Scientist: The target is a PilT domain protein from Bacteria candidate phyla, with this sequence: MIRVVLDTNVLITAFKDEYSYQKQIIDEAIKGNIQAFANNQTLRENSFILKKLIHDTEYQKELDRFLRQVNIVQNKRKVHIVSDPEDNKILESALEAKADYLITEDKALLELKKVSGVKIVEPADFWVGYQESTGNDPWKKWVSFVAGDRNGKN

The starting minibinder is: NALLEALEREKNRVVTSTDEELAERFAEYHDRVVEEVVMAQPELSEGERERKRRVSENMKTEVLTQHRMRVEANQ

Predicted structure:
């Protein structure tokens, strides 16, 4: 099963934009199709902020489902690969989780491309690779969407 | 089925473009086809139109992302 580290802004984007790739990735984690890992302190802080700002009951239920599925890591080894200490903590979490991917929009992390077997990718790049690995070709999806849902399944 | 055949012919024209041309040609083709085929449906509500625009933009992004990733893997 694919193992991913999600930074805490993934939840914020998923909440703000139901069409985002972050939302689709979190939905797959809730379904149990990918294993998500997160740093405990940062996840708690952002979850607390999100719950104070969100009054929509369905979003709160979905956040709770994700929090029950996410695997919490504790960083036991320090790394000093980039200049930003918070970025190094995310890398530590990815290494501790033995993640296949670190999913981020942070450019300094993305420039590394790969660290100790962990691939560092943008959400859209992860999603396209994941869809291909599950047999969902973007071009075929596009053709089906444009041709219409003759059977109403789009 | 004529629509599906036309789409497949245009897909083949886009795929045979150079790497530099593909993104531009596909984006233009995508925008035209979405407006002429998808958005032209007479019974779409405003909410359905907005949803289809967002979904279509995601699919455009995914096709272009797949192409870029394949080009990068072959270099």
């Amino acid at each position: 099963m694919i193992r991913v580290v999600l930074d805490t802004n993934v939840l914020i984007t998923a909440f703000k934009d139901e069409y985002s790739y972050q939302k689709q990735i979190i939905d797959e984690a809730i379904k149990g199709n990918i294993q998500a890992f997160a740093n405990n302190q940062t996840l708690r802080e952002n979850s607390f902020i999100l719950k104070k700002l969100i009054h929509d009951t369905e979003y709160q239920k979905e956040l709770d489902r994700f929090l029950r599925q996410v695997n919490i890591v504790q960083n036991k080894r320090k790394v000093h690969i980039v200049s930003d200490p918070e970025d190094n903590k995310i890398l530590e979490s990815a290494l501790e989780a033995k993640a296949d991917y670190l999913i981020t929009e942070d450019k300094a992390l993305l420039e590394l491309k790969k660290v100790s077997g962990v691939k560092i990718v943008e959400p859209a790049d992860f999603w396209v690779g994941y869809q291909e690995s599950t047999g969902n070709d973007p071009w075929k999806k596009w053709v089906s969407f444009v041709a219409g849902d003759r059977n109403g399944k789009n | 089925n004529a629509l599906l055949e036309a789409l497949e012919r245009e897909k083949n024209r886009v795929v045979t473009s150079t790497d530099e041309e593909l993104a531009e040609r596909f984006a233009e083709y995508h925008d035209r086809v979405v407006e002429e085929v998808v958005m032209a449906q007479p019974e779409l509500s405003e909410g359905e139109r907005e949803r289809k625009r967002r979904v279509s933009e995601n699919m455009k992004t995914e096709v272009l992302t797949q192409h870029r990733m394949r080009v990068e893997a072959n270099q």

Colleague: The structures here are predictions, and every binding outcome is computed from their interfaces rather than measured.

Scientist: Real talk, is L7F+K52M in the binder bad news for binding?

Colleague: Yes, predicted binding suffers badly. L7 in helix 1 rests against the target's W142, V143 and V146, and K52 in helix 3 against its F145. The variant has no reliable pose, so its contacts are unknown. Phenylalanine may crowd that hydrophobic patch, but either change could be responsible. The starting design remains the template, the best design so far.

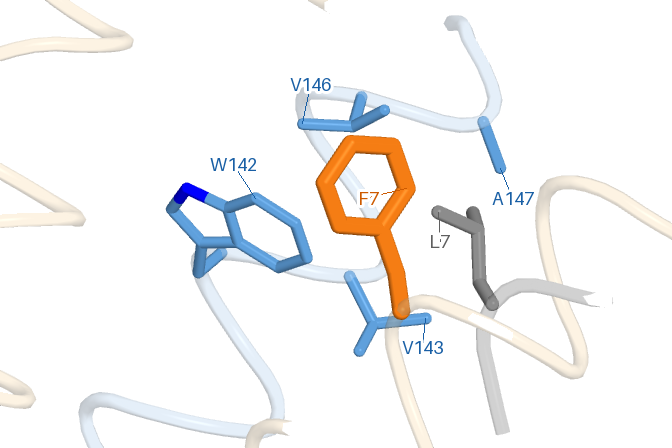
L7F is overlaid on the earlier pose near target W142, V143, V146 and A147, with the old side chain gray, the new one orange and target residues blue. Throughout, dashed lines are the polar contacts of just the one model drawn; the text counts only contacts that most of the models share.

Scientist: Any binding penalty from R68G?

Colleague: None is predicted, and no bonus either. R68 in helix 3 forms a salt bridge with the target's D125, while glycine makes no lasting contact. That bridge seems to contribute little here. The template keeps R68.

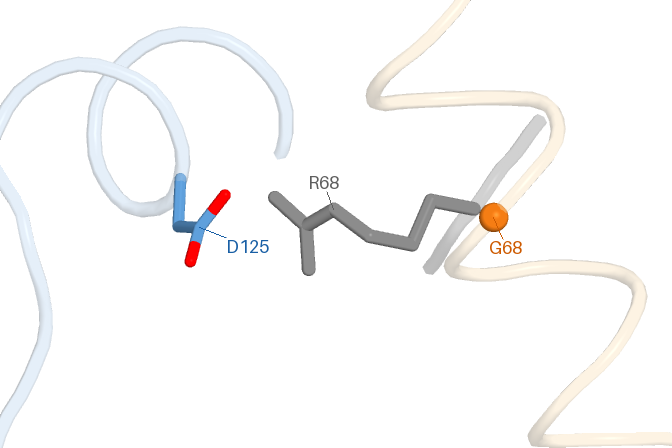
R68G is shown beside target D125.

Scientist: True or false: E62D would boost the binder's affinity for the target.

Colleague: False; predicted affinity goes down. From helix 3, E62 hydrogen-bonds to the target's Y21, lies against Y21, V128 and P138, and forms a salt bridge with K141. Aspartate holds on to Y21 alone, and the binder's N58 stops packing against that ring. The charge is unchanged, so the shorter reach is the likely problem.

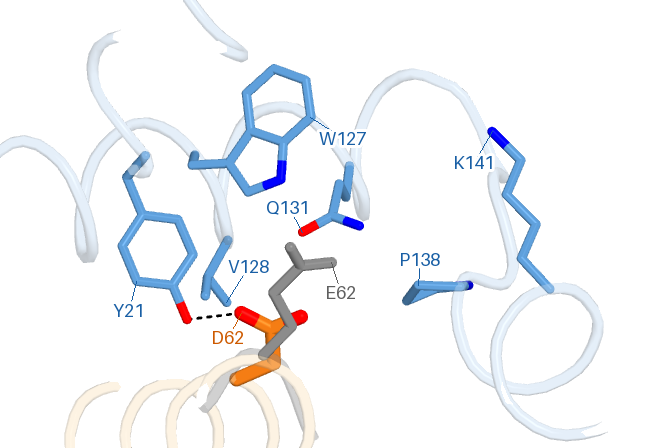
E62D is shown among target Y21, V128, P138 and K141.

Scientist: Does F26W make this binder stickier to the target?

Colleague: Yes, stickier in the prediction. Both rings at this helix 2 position contact the target's W139 and W142, and the larger indole may fit them more fully. Elsewhere, binder K52 gains packing and a backbone hydrogen bond with target N154, while binder Q66 shifts its packing from target E132 to V128. F26W joins the template.

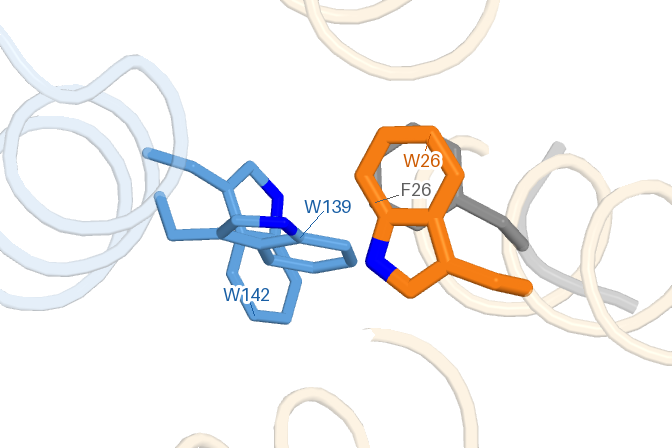
F26W is shown with target W139 and W142.

Scientist: Pick the right word for the H30F variant's binding: stronger or weaker?

Colleague: Weaker, as modelled. H30 in helix 2 hydrogen-bonds to the target's W142. Phenylalanine cannot make that bond and instead leans on W139 and W142, while the binder's W26 loses its contact with W142. In this setting, the new packing apparently fails to repay those losses. The template is unchanged.

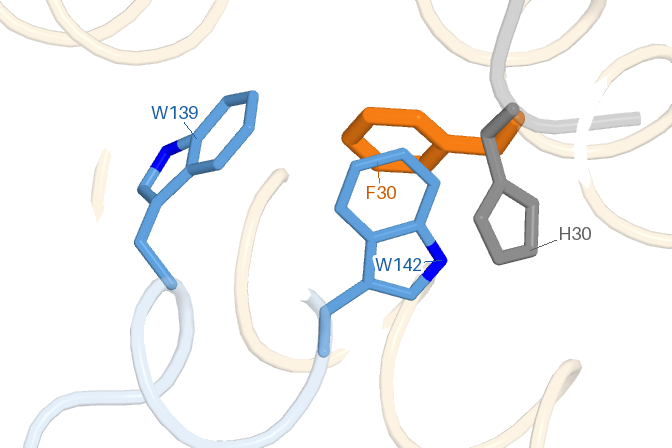
H30F is shown with target W139 and W142.

Scientist: Is T65I+M69F bad news for binding?

Colleague: No, good news: predicted binding rises. Both sit in helix 3. Isoleucine keeps threonine's contacts with the target's D125 and V128 and adds A124. Phenylalanine covers D125 and V128, where methionine in the template touches only V128. More nonpolar surface against this target helix plausibly helps, though the trial cannot divide the credit. Both changes enter the template.

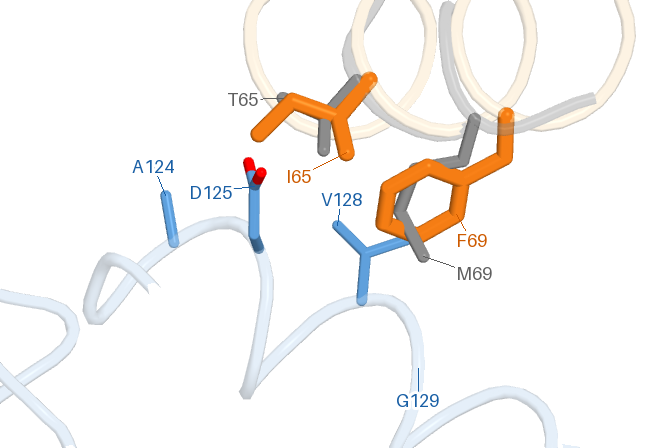
T65I+M69F is shown against target A124, D125, V128 and G129.

Scientist: Any binding penalty from V15Y+W26I?

Colleague: Yes, a predicted penalty. V15 in helix 1 contacts the target's W139, whereas tyrosine only grazes D137. At binder position 26, isoleucine loses tryptophan's hold on target W139 and W142. Both changes take packing away from the target's tryptophans, which probably explains the drop, even though binder H30 gains some against W142.

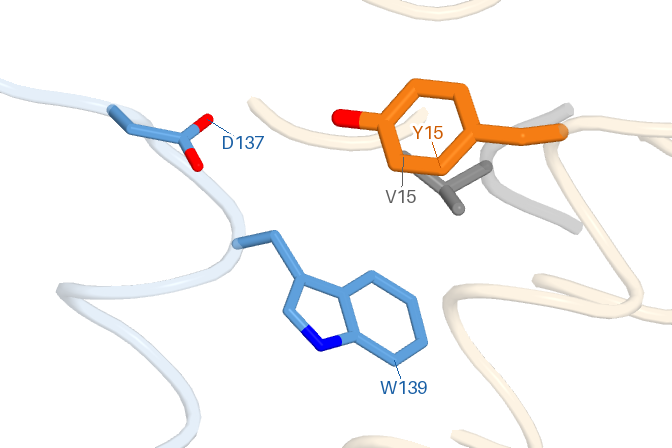
V15Y is shown near target D137 and W139.

Scientist: True or false: L4E+R68K would raise affinity.

Colleague: False; computed affinity falls. L4 in helix 1 sits against the target's A147, which glutamate hardly reaches. Lysine at binder position 68 preserves the salt bridge to target D125. Since even glycine is tolerated there, the likelier cause is the charge placed beside a nonpolar patch at position 4, although L4E is not tested alone.

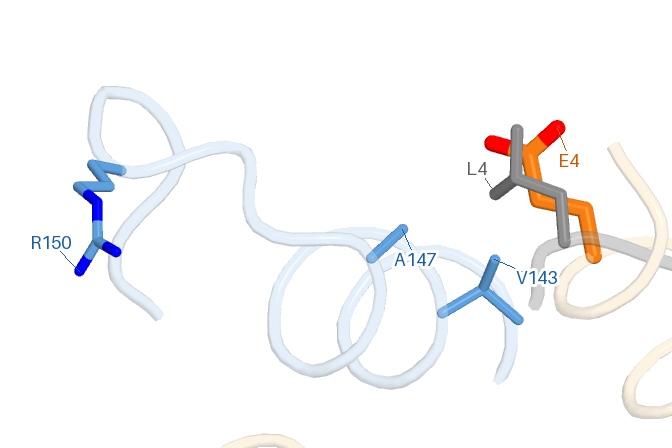
L4E is shown near target V143, A147 and R150.

Scientist: Does W26V+T61N make the binder stickier?

Colleague: No, it is predicted to be less sticky. Valine at position 26 still touches the target's W139 but loses W142. In helix 3, N61 replaces threonine's packing against target Y21 with a hydrogen bond, while binder E62 loses its own bond to Y21. The result again suggests that position 26 needs a large ring, but the exchange at Y21 could also matter.

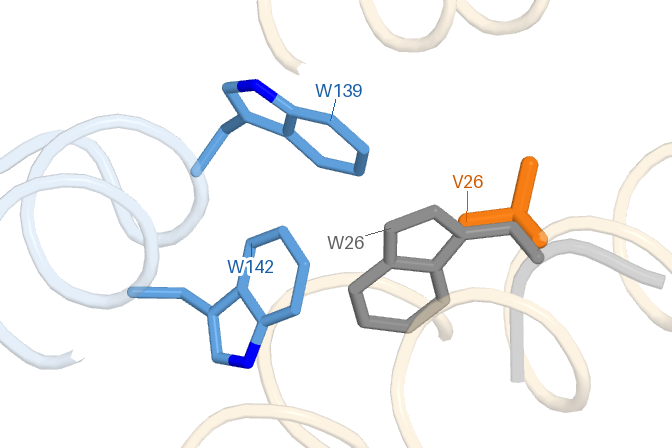
W26V is shown with target W139 and W142.

Scientist: Stronger or weaker: which word fits binding with V37E+R51Q?

Colleague: Neither; the prediction is about equal. V37 in helix 2 rests on the target's V146, which glutamate only brushes. In helix 3, glutamine lies against target Y19 just as R51 does, so that contact does not seem to require a positive charge. Other contacts come and go, perhaps cancelling out. Neither change is kept.

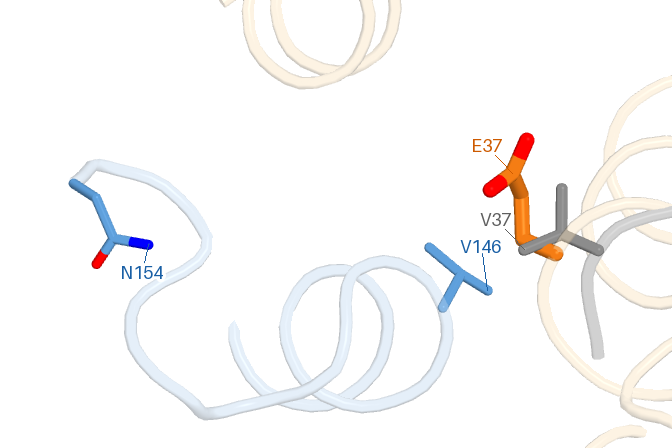
V37E is shown near target V146 and N154.

Scientist: Is H30F+R70N bad news for binding?

Colleague: No, good news: modelled binding rises. F30 again trades histidine's hydrogen bond for packing against the target's W139 and W142, but this time the pose shifts. Binder L4 now reaches W142, and L7 and E8 reach W139, while L7 leaves target V143 and V146. Position 70 in helix 3 has no steady contact as either arginine or asparagine.

Scientist: Why does that differ from H30F alone?

Colleague: The contacts don't settle it. This variant also carries R70N and the earlier T65I+M69F, so the value of F30 may depend on its surroundings and on the pose. H30F+R70N goes into the template as a pair.

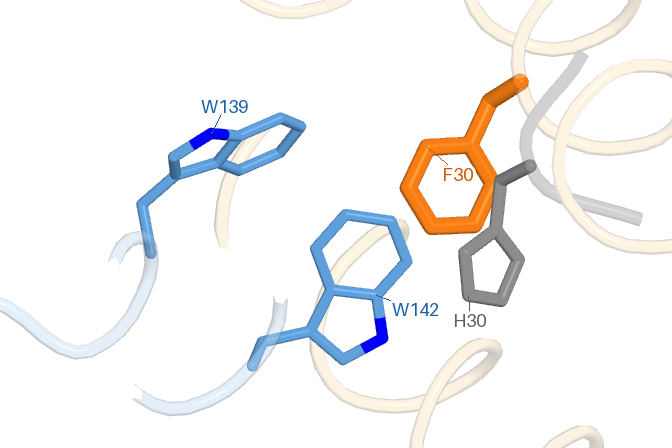
H30F is shown beside target W139 and W142.

Scientist: Any binding penalty from L7A?

Colleague: None in the prediction, and no bonus either. L7 now contacts the target's W139 and W142, and alanine keeps only W139. Other binder residues, including L4 and F30, also cover W142 in the template, which may make leucine's bulk dispensable. L7 stays.

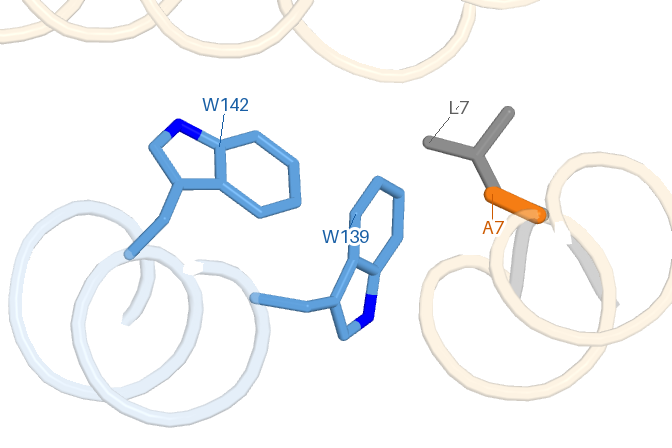
L7A is shown with target W139 and W142.

Scientist: True or false: L7I+E8D would boost affinity.

Colleague: False; predicted affinity drops sharply. Isoleucine keeps the target's W139 but exchanges W142 for V143. Next door in helix 1, E8 lies along W139, and the shorter aspartate loses that contact. The pose shifts, and binder L4 comes off W142 too. Given that alanine is tolerated at position 7, lost leucine packing alone is an unlikely explanation. Isoleucine's branching near the backbone, or aspartate's short reach and poor fit in helices, may be responsible.

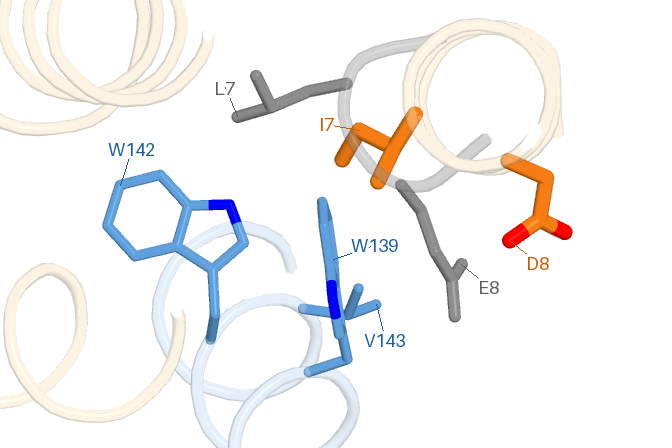
L7I+E8D is shown with target W139, W142 and V143.

Scientist: Does R54G make the binder stickier?

Colleague: No, far less sticky, as computed. R54 in helix 3 forms a salt bridge with the target's D17 and lies against Y19, both in a loop. Glycine does neither and may also loosen the helix. The same substitution is tolerated at R68, which suggests that this arginine's combination of charge pairing and aromatic contact matters much more.

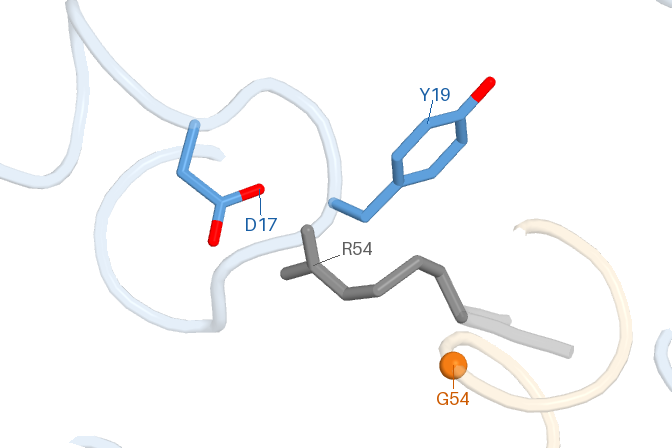
R54G is shown beside target D17 and Y19.

Scientist: Pick the word for binding with E62R: stronger or weaker?

Colleague: Weaker, by prediction. Glutamate hydrogen-bonds to the target's Y21 and touches Y21 and V128. Arginine keeps V128, reaches P138 and hydrogen-bonds to Q131, but leaves Y21. Its new partners apparently don't compensate. Taken with E62D, this suggests that the position needs both the bond to Y21 and enough length to reach V128.

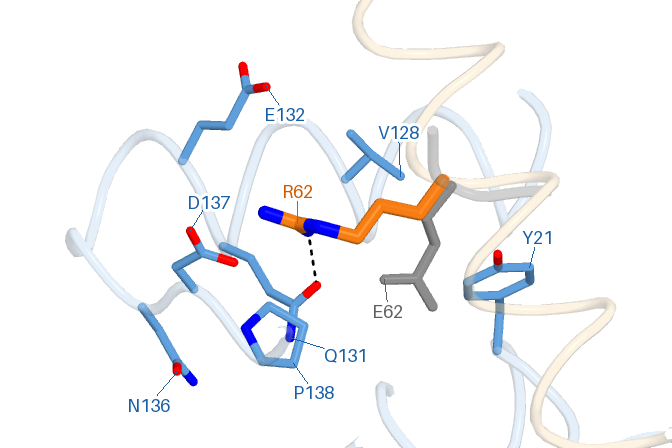
E62R is shown among target Y21, V128, Q131 and P138.

Scientist: Real talk, is I65Y bad news for binding?

Colleague: Yes, predicted binding suffers greatly. I65 fits against the target's A124, D125 and V128. With tyrosine, no dependable pose emerges, so there are no new contacts to read. A reasonable guess is that the long, rigid ring is too large for a spot that accommodates threonine or isoleucine.

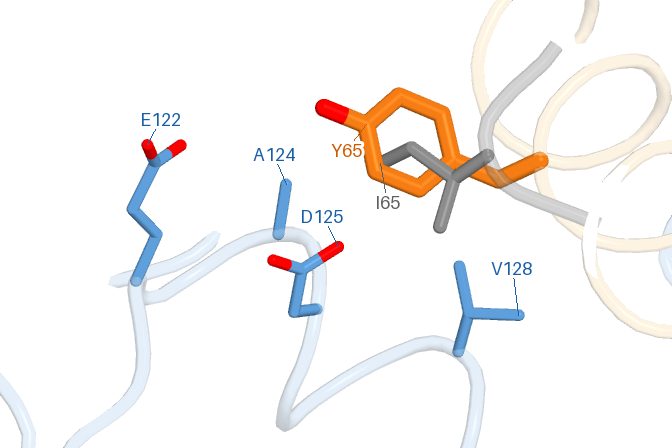
I65Y is shown near target E122, A124, D125 and V128.

Scientist: Any binding penalty from K52E+E62M?

Colleague: Yes, a penalty is expected. In the template, K52 lies against the target's F145 and V146 and hydrogen-bonds to their backbone. Glutamate cannot donate those bonds and retains only the F145 contact. Methionine at binder position 62 touches target V128, P138 and W139 but gives up Y21. Each change removes hydrogen bonding, so either could contribute.

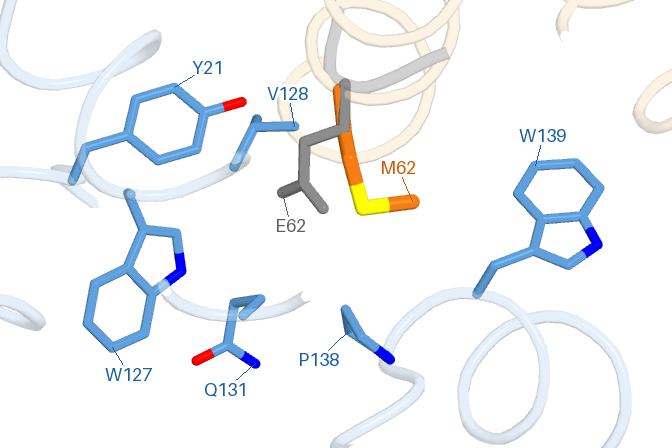
E62M is shown among target Y21, V128, P138 and W139.

Scientist: True or false: Q41L would improve affinity.

Colleague: False; predicted affinity stays about level. Q41, in the loop after helix 2, hydrogen-bonds to the backbone of the target's V146. Leucine merely skims V146, A147 and G148, and binder K52 moves a backbone hydrogen bond from target V146 to G148. This edge of the interface seems adaptable. The template keeps Q41.

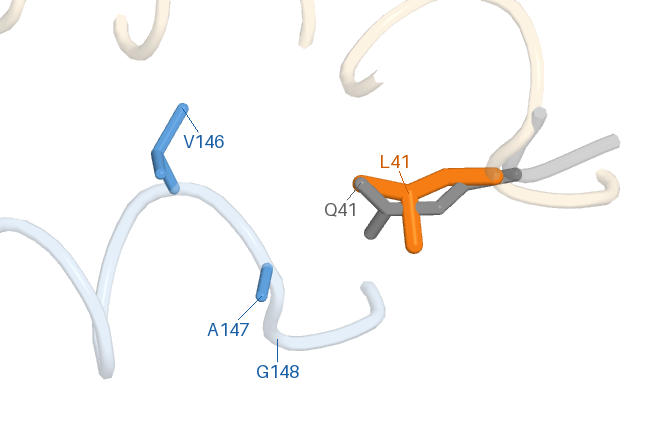
Q41L is shown near target V146, A147 and G148.

Scientist: Which design comes out best overall?

Colleague: The one carrying F26W+H30F+T65I+M69F+R70N. Its predicted binding is far better than the starting design's, and its interface is modelled with confidence. Its sequence is: NALLEALEREKNRVVTSTDEELAERWAEYFDRVVEEVVMAQPELSEGERERKRRVSENMKTEVLIQHRFNVEANQ

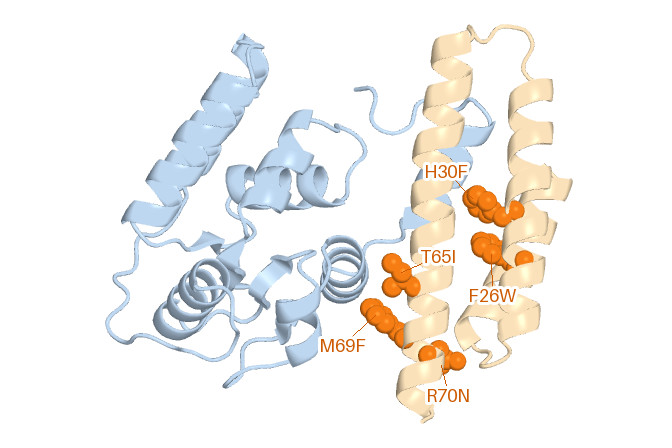
The whole final complex is shown with the target pale blue, the binder pale orange and the side chains that differ from the start as orange spheres.

Scientist: So what does this target want from a binder?

Colleague: The predictions favor aromatic and nonpolar cover for the target's W139 and W142. That means tryptophan at binder position 26, supported by helix 1 residues such as L4 and E8. Phenylalanine at 30 is favored only in the company of I65, F69 and N70. Against the target's A124, D125 and V128, the preferred pair is a compact isoleucine at 65 with phenylalanine at 69.

They also favor keeping particular polar contacts: arginine at 54 for the target's D17 and Y19, glutamate at 62 to span its Y21 and V128, and possibly lysine at 52 for the backbone of its F145 and V146. Binder positions 37, 41, 51 and 68 look more forgiving, and position 7 accepts alanine.

The predictions argue against glycine at 54, tyrosine at 65, and shortening or reversing the charge of E62. Smaller aliphatic residues at 26, an acid at 4, and the pairs L7F+K52M and L7I+E8D also look worth avoiding, though that evidence comes from changes made together.